Q: The target is the HTH LytTR-type domain-containing protein from Runella, possibly a single domain of it: MRFLQFDKDKLADVFLFEAERNYTMVYYHNGHRDVYSFPLKRFHEFLLNEPSFVRIHKSYLVNRRYIKAIARDHIQLHNGQFLPVARRREV

The starting design is an 88-residue minibinder: EEEDSDYSLSISIEPDKGEKISVKIEIYKNPEDNEVEFAVTFSSKDSNPKKEKKAIKFLKEAIKTVKGSNIKEGFEKASKLIKRYFKQ

This is the structural model for those sequences.
């Protein structure tokens, strides 16, 4: 596992990691927002042992605790946002 | 402890009355490959959709602007960008 400087105590507050080209946006339910200078794959690998997080799409790594509804091709977050689920991925 | 110091800049501003914004820029060296990495954090107590869109746009531009810079250059670029986005 490659080193990643991220405070794991903050994971409970994160609802979404989103790919932005070669960067990663981090969305917190309390209004904080981060951007990191490395791709989403780095967070995905960092969180392999965190069962709360699921990679639903090449662009989205989602915290299960913030999912309101799950459909075959999308999820809805508690904040009302809809995110696509890639056909080869499961929630 | 010579030159391997991480660097962090935190700025708090109030562009509008009652709107408090905090921006944090971290520059650090990944100990496994010695590559310099960047993190930019935006925090605001006011979360209306318009300001949220502006904050996301700012973060995307900020990380592009500071990536590849040395510490001094990155700080200067980030400060200018903050003033441009939040000067009121």
């Amino acid at each position: 596992m490659r080193f990643l400087q991220f405070d794991k105590d903050k994971l409970a507050d994160v609802f979404l990691f989103e790919a932005e080209r070669n960067y990663t946006m981090v969305y917190y339910h309390n209004g904080h927002r981060d951007v990191y200078s490395f791709p989403l794959k780095r967070f995905h690998e960092f969180l392999l042992n965190e069962p709360s997080f699921v990679r639903i799409h090449k662009s989205y790594l989602v915290n299960r605790r913030y999912i309101k509804a799950i459909a075959r091709d999308h999820i809805q977050l508690h904040n009302g946002q809809f995110l696509p689920v890639a056909r080869r991925r499961e929630v | 402890e010579e030159e391997d110091s991480d660097y962090s800049l935190s700025i708090s501003i109030e562009p509008d009355k009652g709107e408090k914004i905090s921006v944090k820029i971290e520059i650090y060296k990944n100990p496994e490959d010695n590559e310099v990495e960047f993190a930019v954090t935006f925090s605001s107590k006011d979360s209306n959709p318009k300001k949220e869109k502006k904050a996301i746009k700012f973060l995307k531009e900020a990380i592009k602007t500071v990536k590849g810079s040395n510490i001094k250059e990155g700080f200067e670029k980030a400060s200018k960008l903050i003033k441009r986005y939040f000067k009121q």

A: All structures and binding outcomes here are a computer model's predictions, with nothing measured.

Q: The binder's Glu32, in a loop, rests against target Arg2 and Phe3 and hydrogen bonds to the Phe3 backbone. What does E32K do?

A: Predicted binding is much weaker, so the starting design stays. The model cannot place the variant reliably on the target. A positive lysine near Arg2 may be repelled where a negative glutamate is welcome.

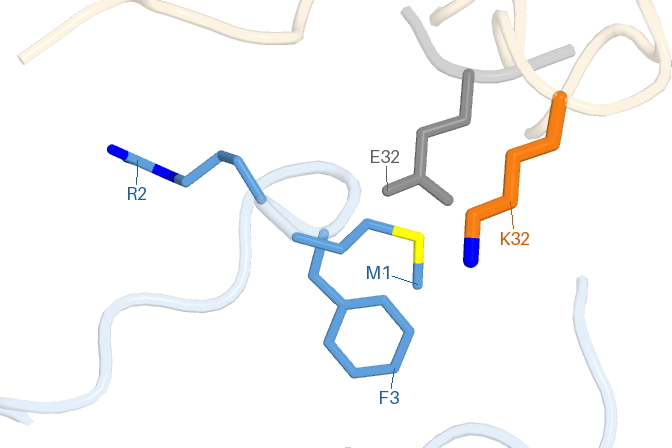
E32K beside target Met1, Arg2 and Phe3, with the old side chain in gray, the new one in orange and target residues in blue. Here and below, any dashes link polar atoms that lie close in one sampled model; the description keeps to bonds found in a majority of the models.

Q: Glu37, on the binder's third strand, lies against target Phe38 and forms a salt bridge with target Arg42. How does E37Q fare?

A: Predicted affinity decreases sharply, and the change is dropped. No dependable bound structure emerges. Glutamine keeps roughly the same shape without the charge, which suggests that the attraction to Arg42 matters.

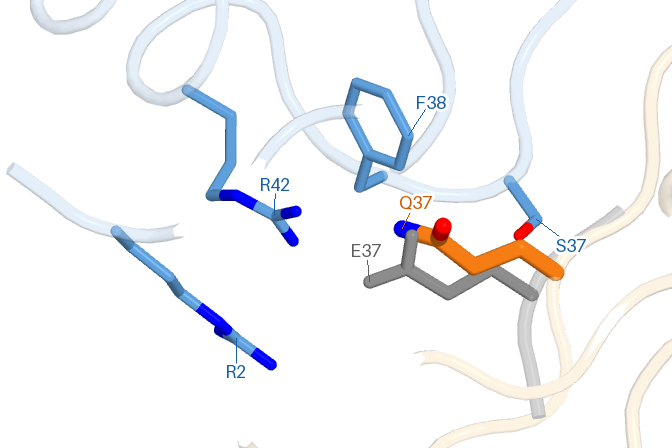
E37Q overlaid on the earlier design's pose, with target Arg2, Ser37, Phe38 and Arg42.

Q: In the binder's first helix, Glu52 makes a salt bridge with target Arg33. What happens with E52Q?

A: This design is far less likely to bind, by the model, and is set aside. Its placement is uncertain, but the probable cause is similar: a neutral amide cannot balance the arginine's charge.

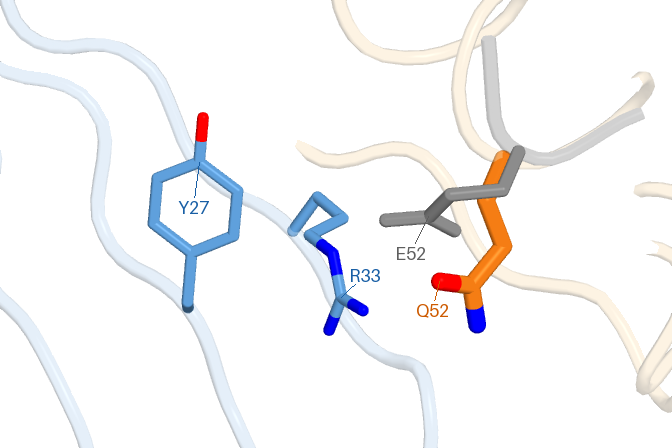
E52Q overlaid on the earlier design's pose, with target Tyr27 and Arg33.

Q: The binder's Pro31 sits in a loop, touching target Phe3. What about P31Y?

A: The starting design holds, as predicted binding is far weaker. There is no trustworthy complex to inspect. Proline restricts the backbone, so a bulky tyrosine might loosen the loop or crowd Phe3.

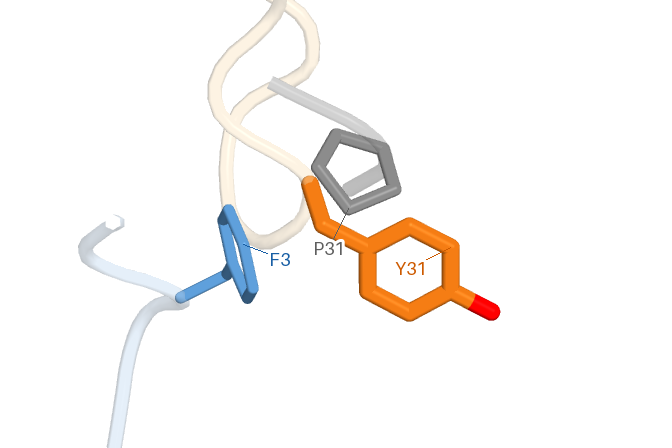
P31Y overlaid on the earlier design's pose, with target Phe3.

Q: Thr41, on the binder's third strand, presses against target Asp34 and hydrogen bonds to it. What does T41S give?

A: Predicted affinity increases, making this the best design so far. Ser41 keeps the hydrogen bond but not the packing. Binder Phe42 gains a backbone hydrogen bond to target His32, while binder Asn30 and Glu32 lose contact with target Phe3. Removing threonine's methyl group may let the two strands settle together more easily.

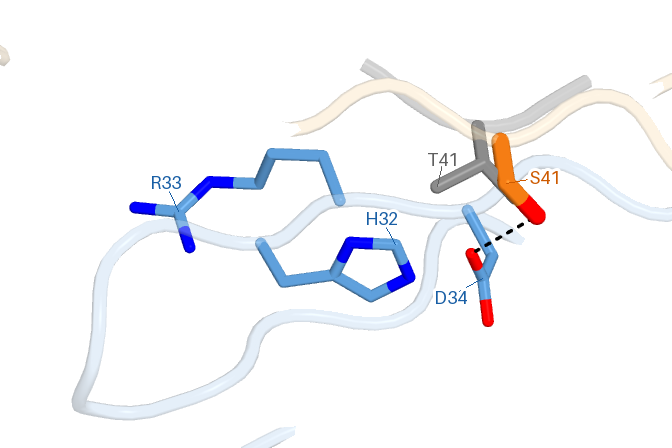
T41S with target His32, Arg33 and Asp34.

Q: On that same strand, the binder's Phe38 hydrogen bonds through its backbone to target Ser37. With Ser41 in place, what does F38L do?

A: It makes predicted binding much weaker and is not kept. The model finds no convincing arrangement for the pair. Leucine has the same backbone groups, so the trouble presumably lies in losing the ring, which may help support the strand.

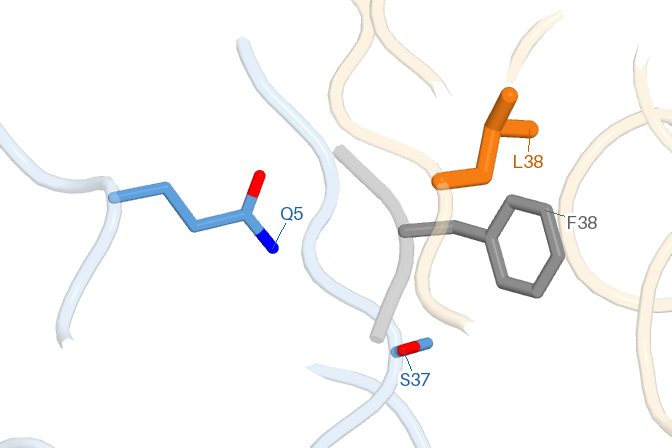
F38L overlaid on the earlier design's pose, with target Gln5 and Ser37.

Q: The backbone of binder Phe42 hydrogen bonds with target His32 and Arg33. How does F42Y compare?

A: The design is more likely to bind, by the model, so Tyr42 joins Ser41 in the best design so far. The backbone bonds persist, and binder Asn30 and Glu32 regain their contacts with target Phe3. The added hydroxyl has no evident target partner, so the reason for the gain is unclear.

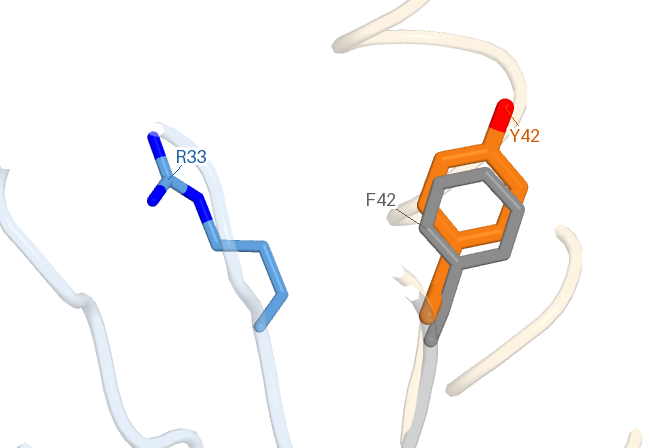
F42Y with target Arg33.

Q: Binder Phe38 now packs against target Ser37 as well as bonding to it. Leu59, in the binder's first helix, nestles against target Met25, Arg33 and Val35. What do F38L and L59F do together?

A: Predicted affinity decreases steeply, and neither is kept. The binder has no well-defined position on the target. F38L already carries a predicted penalty alone, so this pair says little about Phe59.

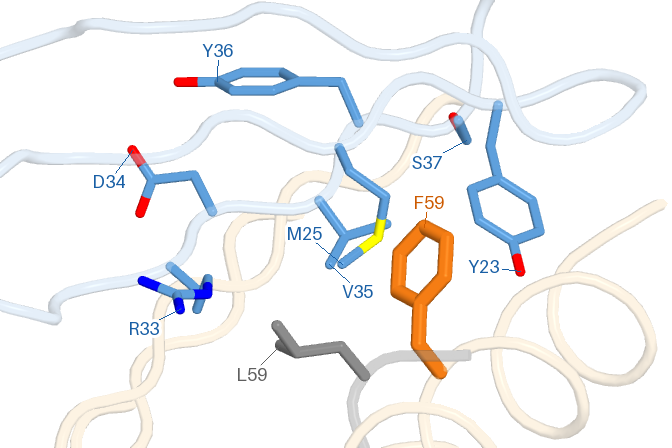
L59F with target Tyr23, Met25, Arg33, Asp34, Val35, Tyr36 and Ser37.

Q: Tyr28, on the binder's second strand, touches target Phe3 and Gln5. What if Y28R is combined with L59F, at the leucine facing target Met25, Arg33 and Val35?

A: The pair is discarded, with predicted binding far weaker. Again the model offers no reliable complex. Arginine replaces an aromatic surface with a flexible, charged chain, and phenylalanine adds bulk, but their effects cannot be separated here.

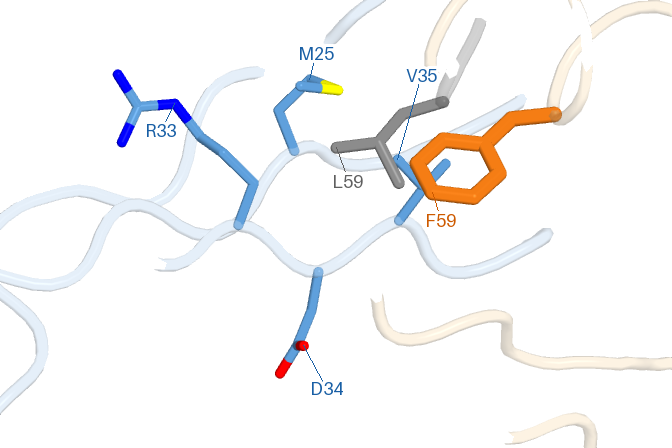
L59F with target Met25, Arg33, Asp34 and Val35.

Q: In the best design so far, Ile56 of the binder's first helix leans on target Met25. What comes of I56K?

A: By the model, it is much less likely to bind, so isoleucine stays. Lys56 forms a salt bridge with target Glu18, and binder Ser43 packs against target His32. However, the Met25 contact goes, as do those of binder Glu32 with target Arg2 and Phe3. An exposed charge pair seems a poor substitute for hydrophobic packing here.

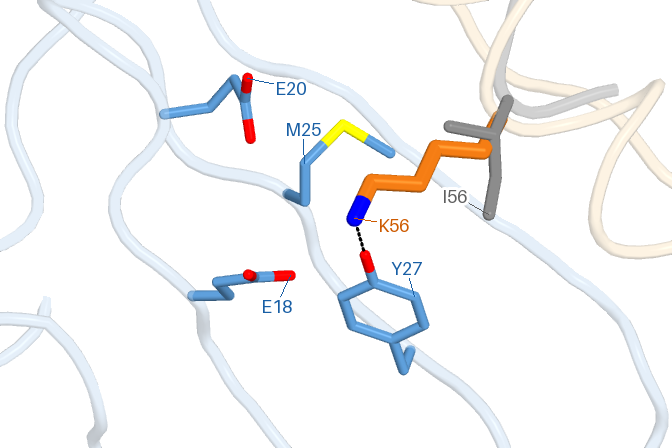
I56K with target Glu18, Glu20, Met25 and Tyr27.

Q: Ser43, on the binder's third strand, hydrogen bonds to target His32. What is the effect of S43N?

A: Predicted binding is weaker, and serine is retained. Asn43 touches His32 without the hydrogen bond, and binder Leu59 loses contact with target Met25. The longer side chain may put its polar groups in a less useful place.

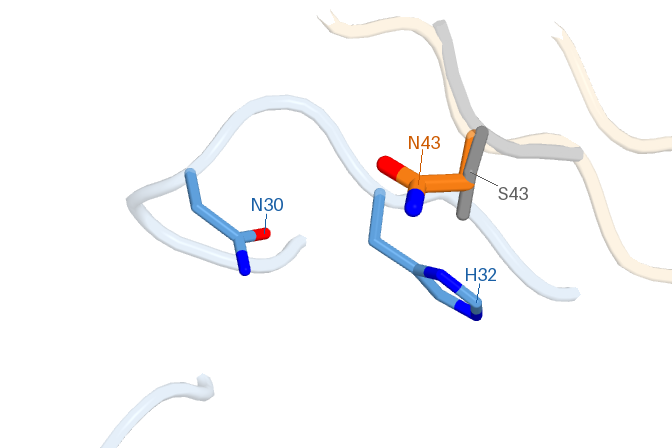
S43N with target Asn30 and His32.

Q: What about F38L alone, in the design carrying Ser41 and Tyr42, where binder Phe38 both bonds to and rests on target Ser37?

A: Predicted affinity again decreases greatly, and the change is rejected. Leu38 only grazes target Val35, Tyr36 and Ser37, and the backbone hydrogen bonds are gone. This supports the idea that the ring helps hold the strand against the target.

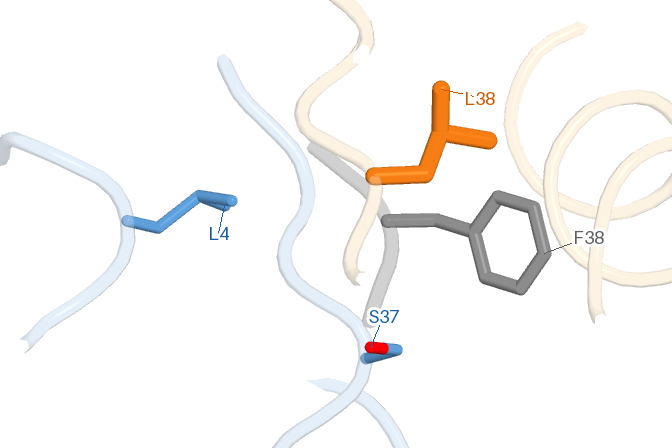
F38L with target Leu4 and Ser37.

Q: The binder's loop residue Asp33 has no consistent target contact at this stage, while its Phe38 bonds to and packs against target Ser37. How do D33S and F38Y fare together?

A: Predicted binding is stronger, and both enter the best design so far. Tyr38 preserves the Ser37 contacts, and Ser33 has no regular partner either. Binder Ile56 picks up target Tyr27, while binder Asn30 and Pro31 leave target Phe3 and binder Glu32 leaves target Arg2. Keeping a ring at 38 appears to suit the site, but neither change can be credited alone.

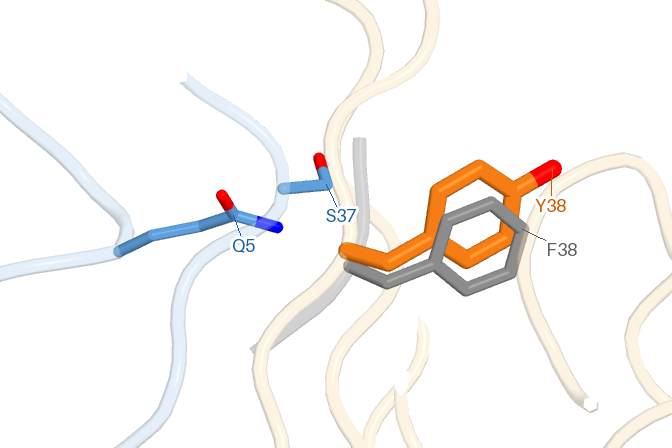
F38Y with target Gln5 and Ser37.

Q: Binder Leu59 still sits against target Met25, Arg33 and Val35. What does L59F do by itself?

A: It leaves the design far less likely to bind, by the model, so leucine remains. No credible bound structure results. Both residues are hydrophobic, which points to shape: a wide, rigid ring probably fits this patch poorly.

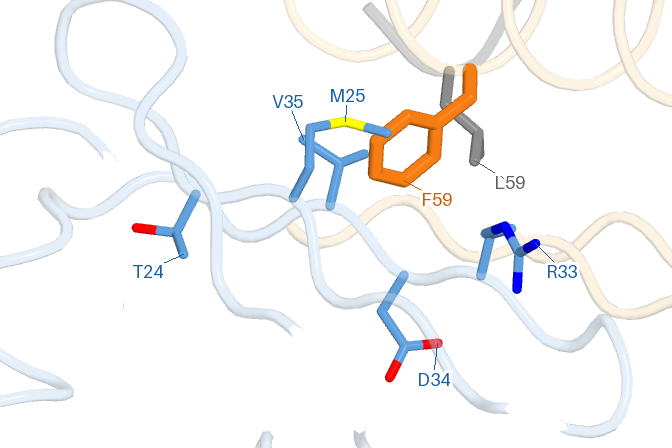
L59F overlaid on the earlier design's pose, with target Thr24, Met25, Arg33, Asp34 and Val35.

Q: Binder Tyr38 packs against target Ser37 and hydrogen bonds to it through the backbone. What happens with Y38L?

A: There is a large decrease in predicted affinity, and tyrosine stays. Leu38 keeps the backbone bonds this time but loses the packing, and binder Lys67 parts from target Tyr23. Backbone pairing alone apparently does not make up for the missing aromatic side chain.

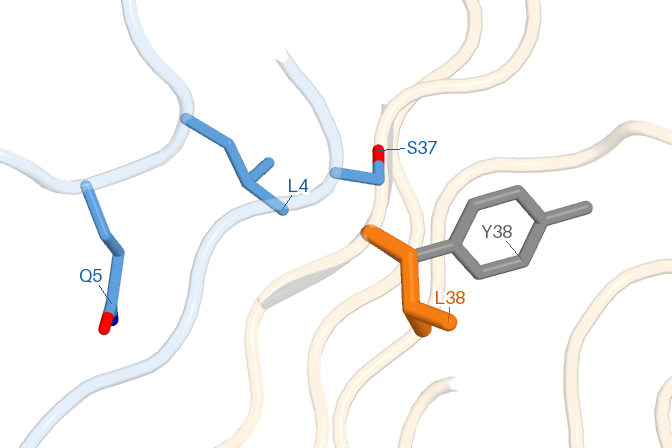
Y38L with target Leu4, Gln5 and Ser37.

Q: Ala39, on the binder's third strand, touches target Tyr36. What results from A39K together with L59F, where leucine contacts target Met25, Arg33 and Val35?

A: Predicted binding is much weaker, so neither is adopted. The binder shifts on the target. Lys39 reaches target Leu4, Asp34 and Tyr36, hydrogen bonding to Tyr36, and binder Tyr28 meets target Phe3. Phe59 keeps Arg33 and Val35 but loses Met25. Binder Glu37, Val40 and Ile56 also lose their packing on target Phe38, Val35 and Tyr27, respectively. The added bulk may displace the binder, though L59F alone is costly enough that Lys39's effect remains unknown.

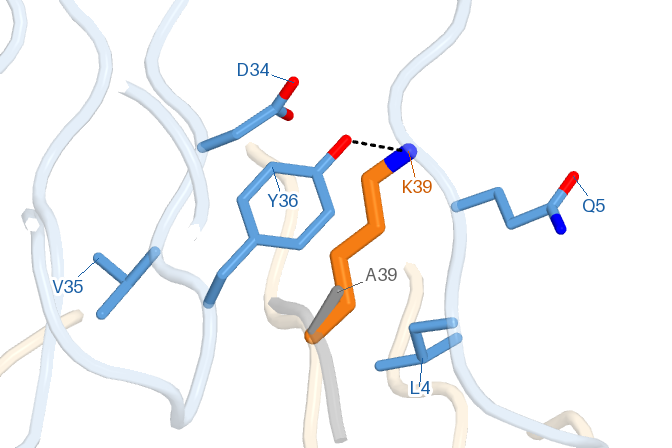
A39K with target Leu4, Gln5, Asp34, Val35 and Tyr36.

Q: Binder Ser43 still hydrogen bonds to target His32. What does S43N do now that Ser33 and Tyr38 are present?

A: Predicted affinity is essentially unchanged, and the best design so far keeps its serine. Asn43 again trades the hydrogen bond for packing, and binder Tyr42 loses its backbone bond to His32. The contacts do not explain why the change is tolerated here, but asparagine shows no advantage in either setting.

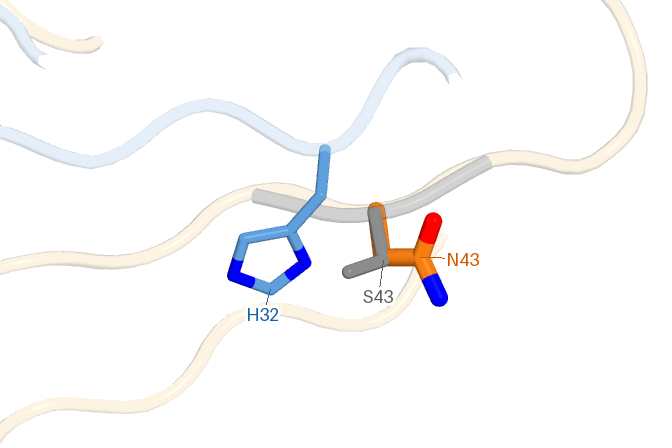
S43N with target His32.

Q: Which design is best overall?

A: The one carrying D33S, F38Y, T41S and F42Y. Its predicted binding is much stronger than that of the starting design, and the model is confident in its interface.

Its sequence is: EEEDSDYSLSISIEPDKGEKISVKIEIYKNPESNEVEYAVSYSSKDSNPKKEKKAIKFLKEAIKTVKGSNIKEGFEKASKLIKRYFKQ

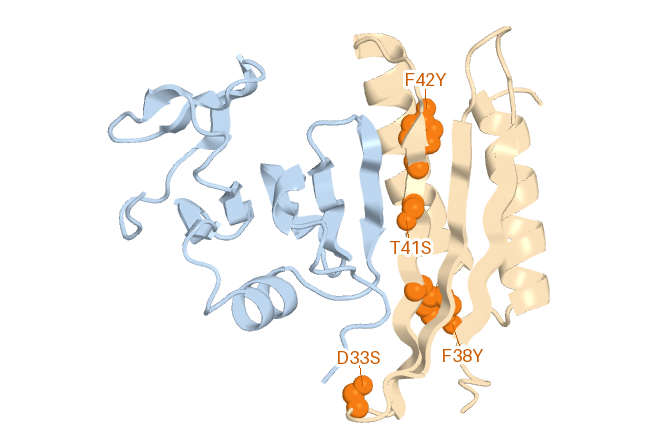
The whole final complex, with the target in pale blue, the binder in pale orange and side chains that differ from the start as orange spheres.

Q: What does this target want from a binder?

A: The predictions favor a strand that pairs with the target's strand along His32 to Ser37, through the backbones of binder residues 38, 40 and 42. Position 38 needs an aromatic ring. Tyrosine is preferred to phenylalanine at 42, and serine to threonine at 41, facing target Asp34. Serine at 43 supplies a hydrogen bond to target His32, while Ala39 and Val40 pack on target Tyr36 and Val35.

Beside that strand, the model favors a helix presenting aliphatic side chains: Ile56 near target Met25 and Tyr27, and Leu59 against target Met25, Arg33 and Val35. Binder Ile63, against target Tyr23 and Val35 to Ser37, and Lys60, paired with target Glu20, also contribute contacts, though no design varies them. Negative charges are favored at binder positions 37 and 52, opposite target Arg42 and Arg33.

The predictions argue against neutralizing those glutamates, and against leucine at 38, phenylalanine at 59 and lysine at 56. Tyrosine at 31 and lysine at 32 are also disfavored in the starting design, even though that loop makes no steady target contact in the final one. A new salt bridge or hydrogen bond is not enough, by the model, when it comes with a loss of the existing packing.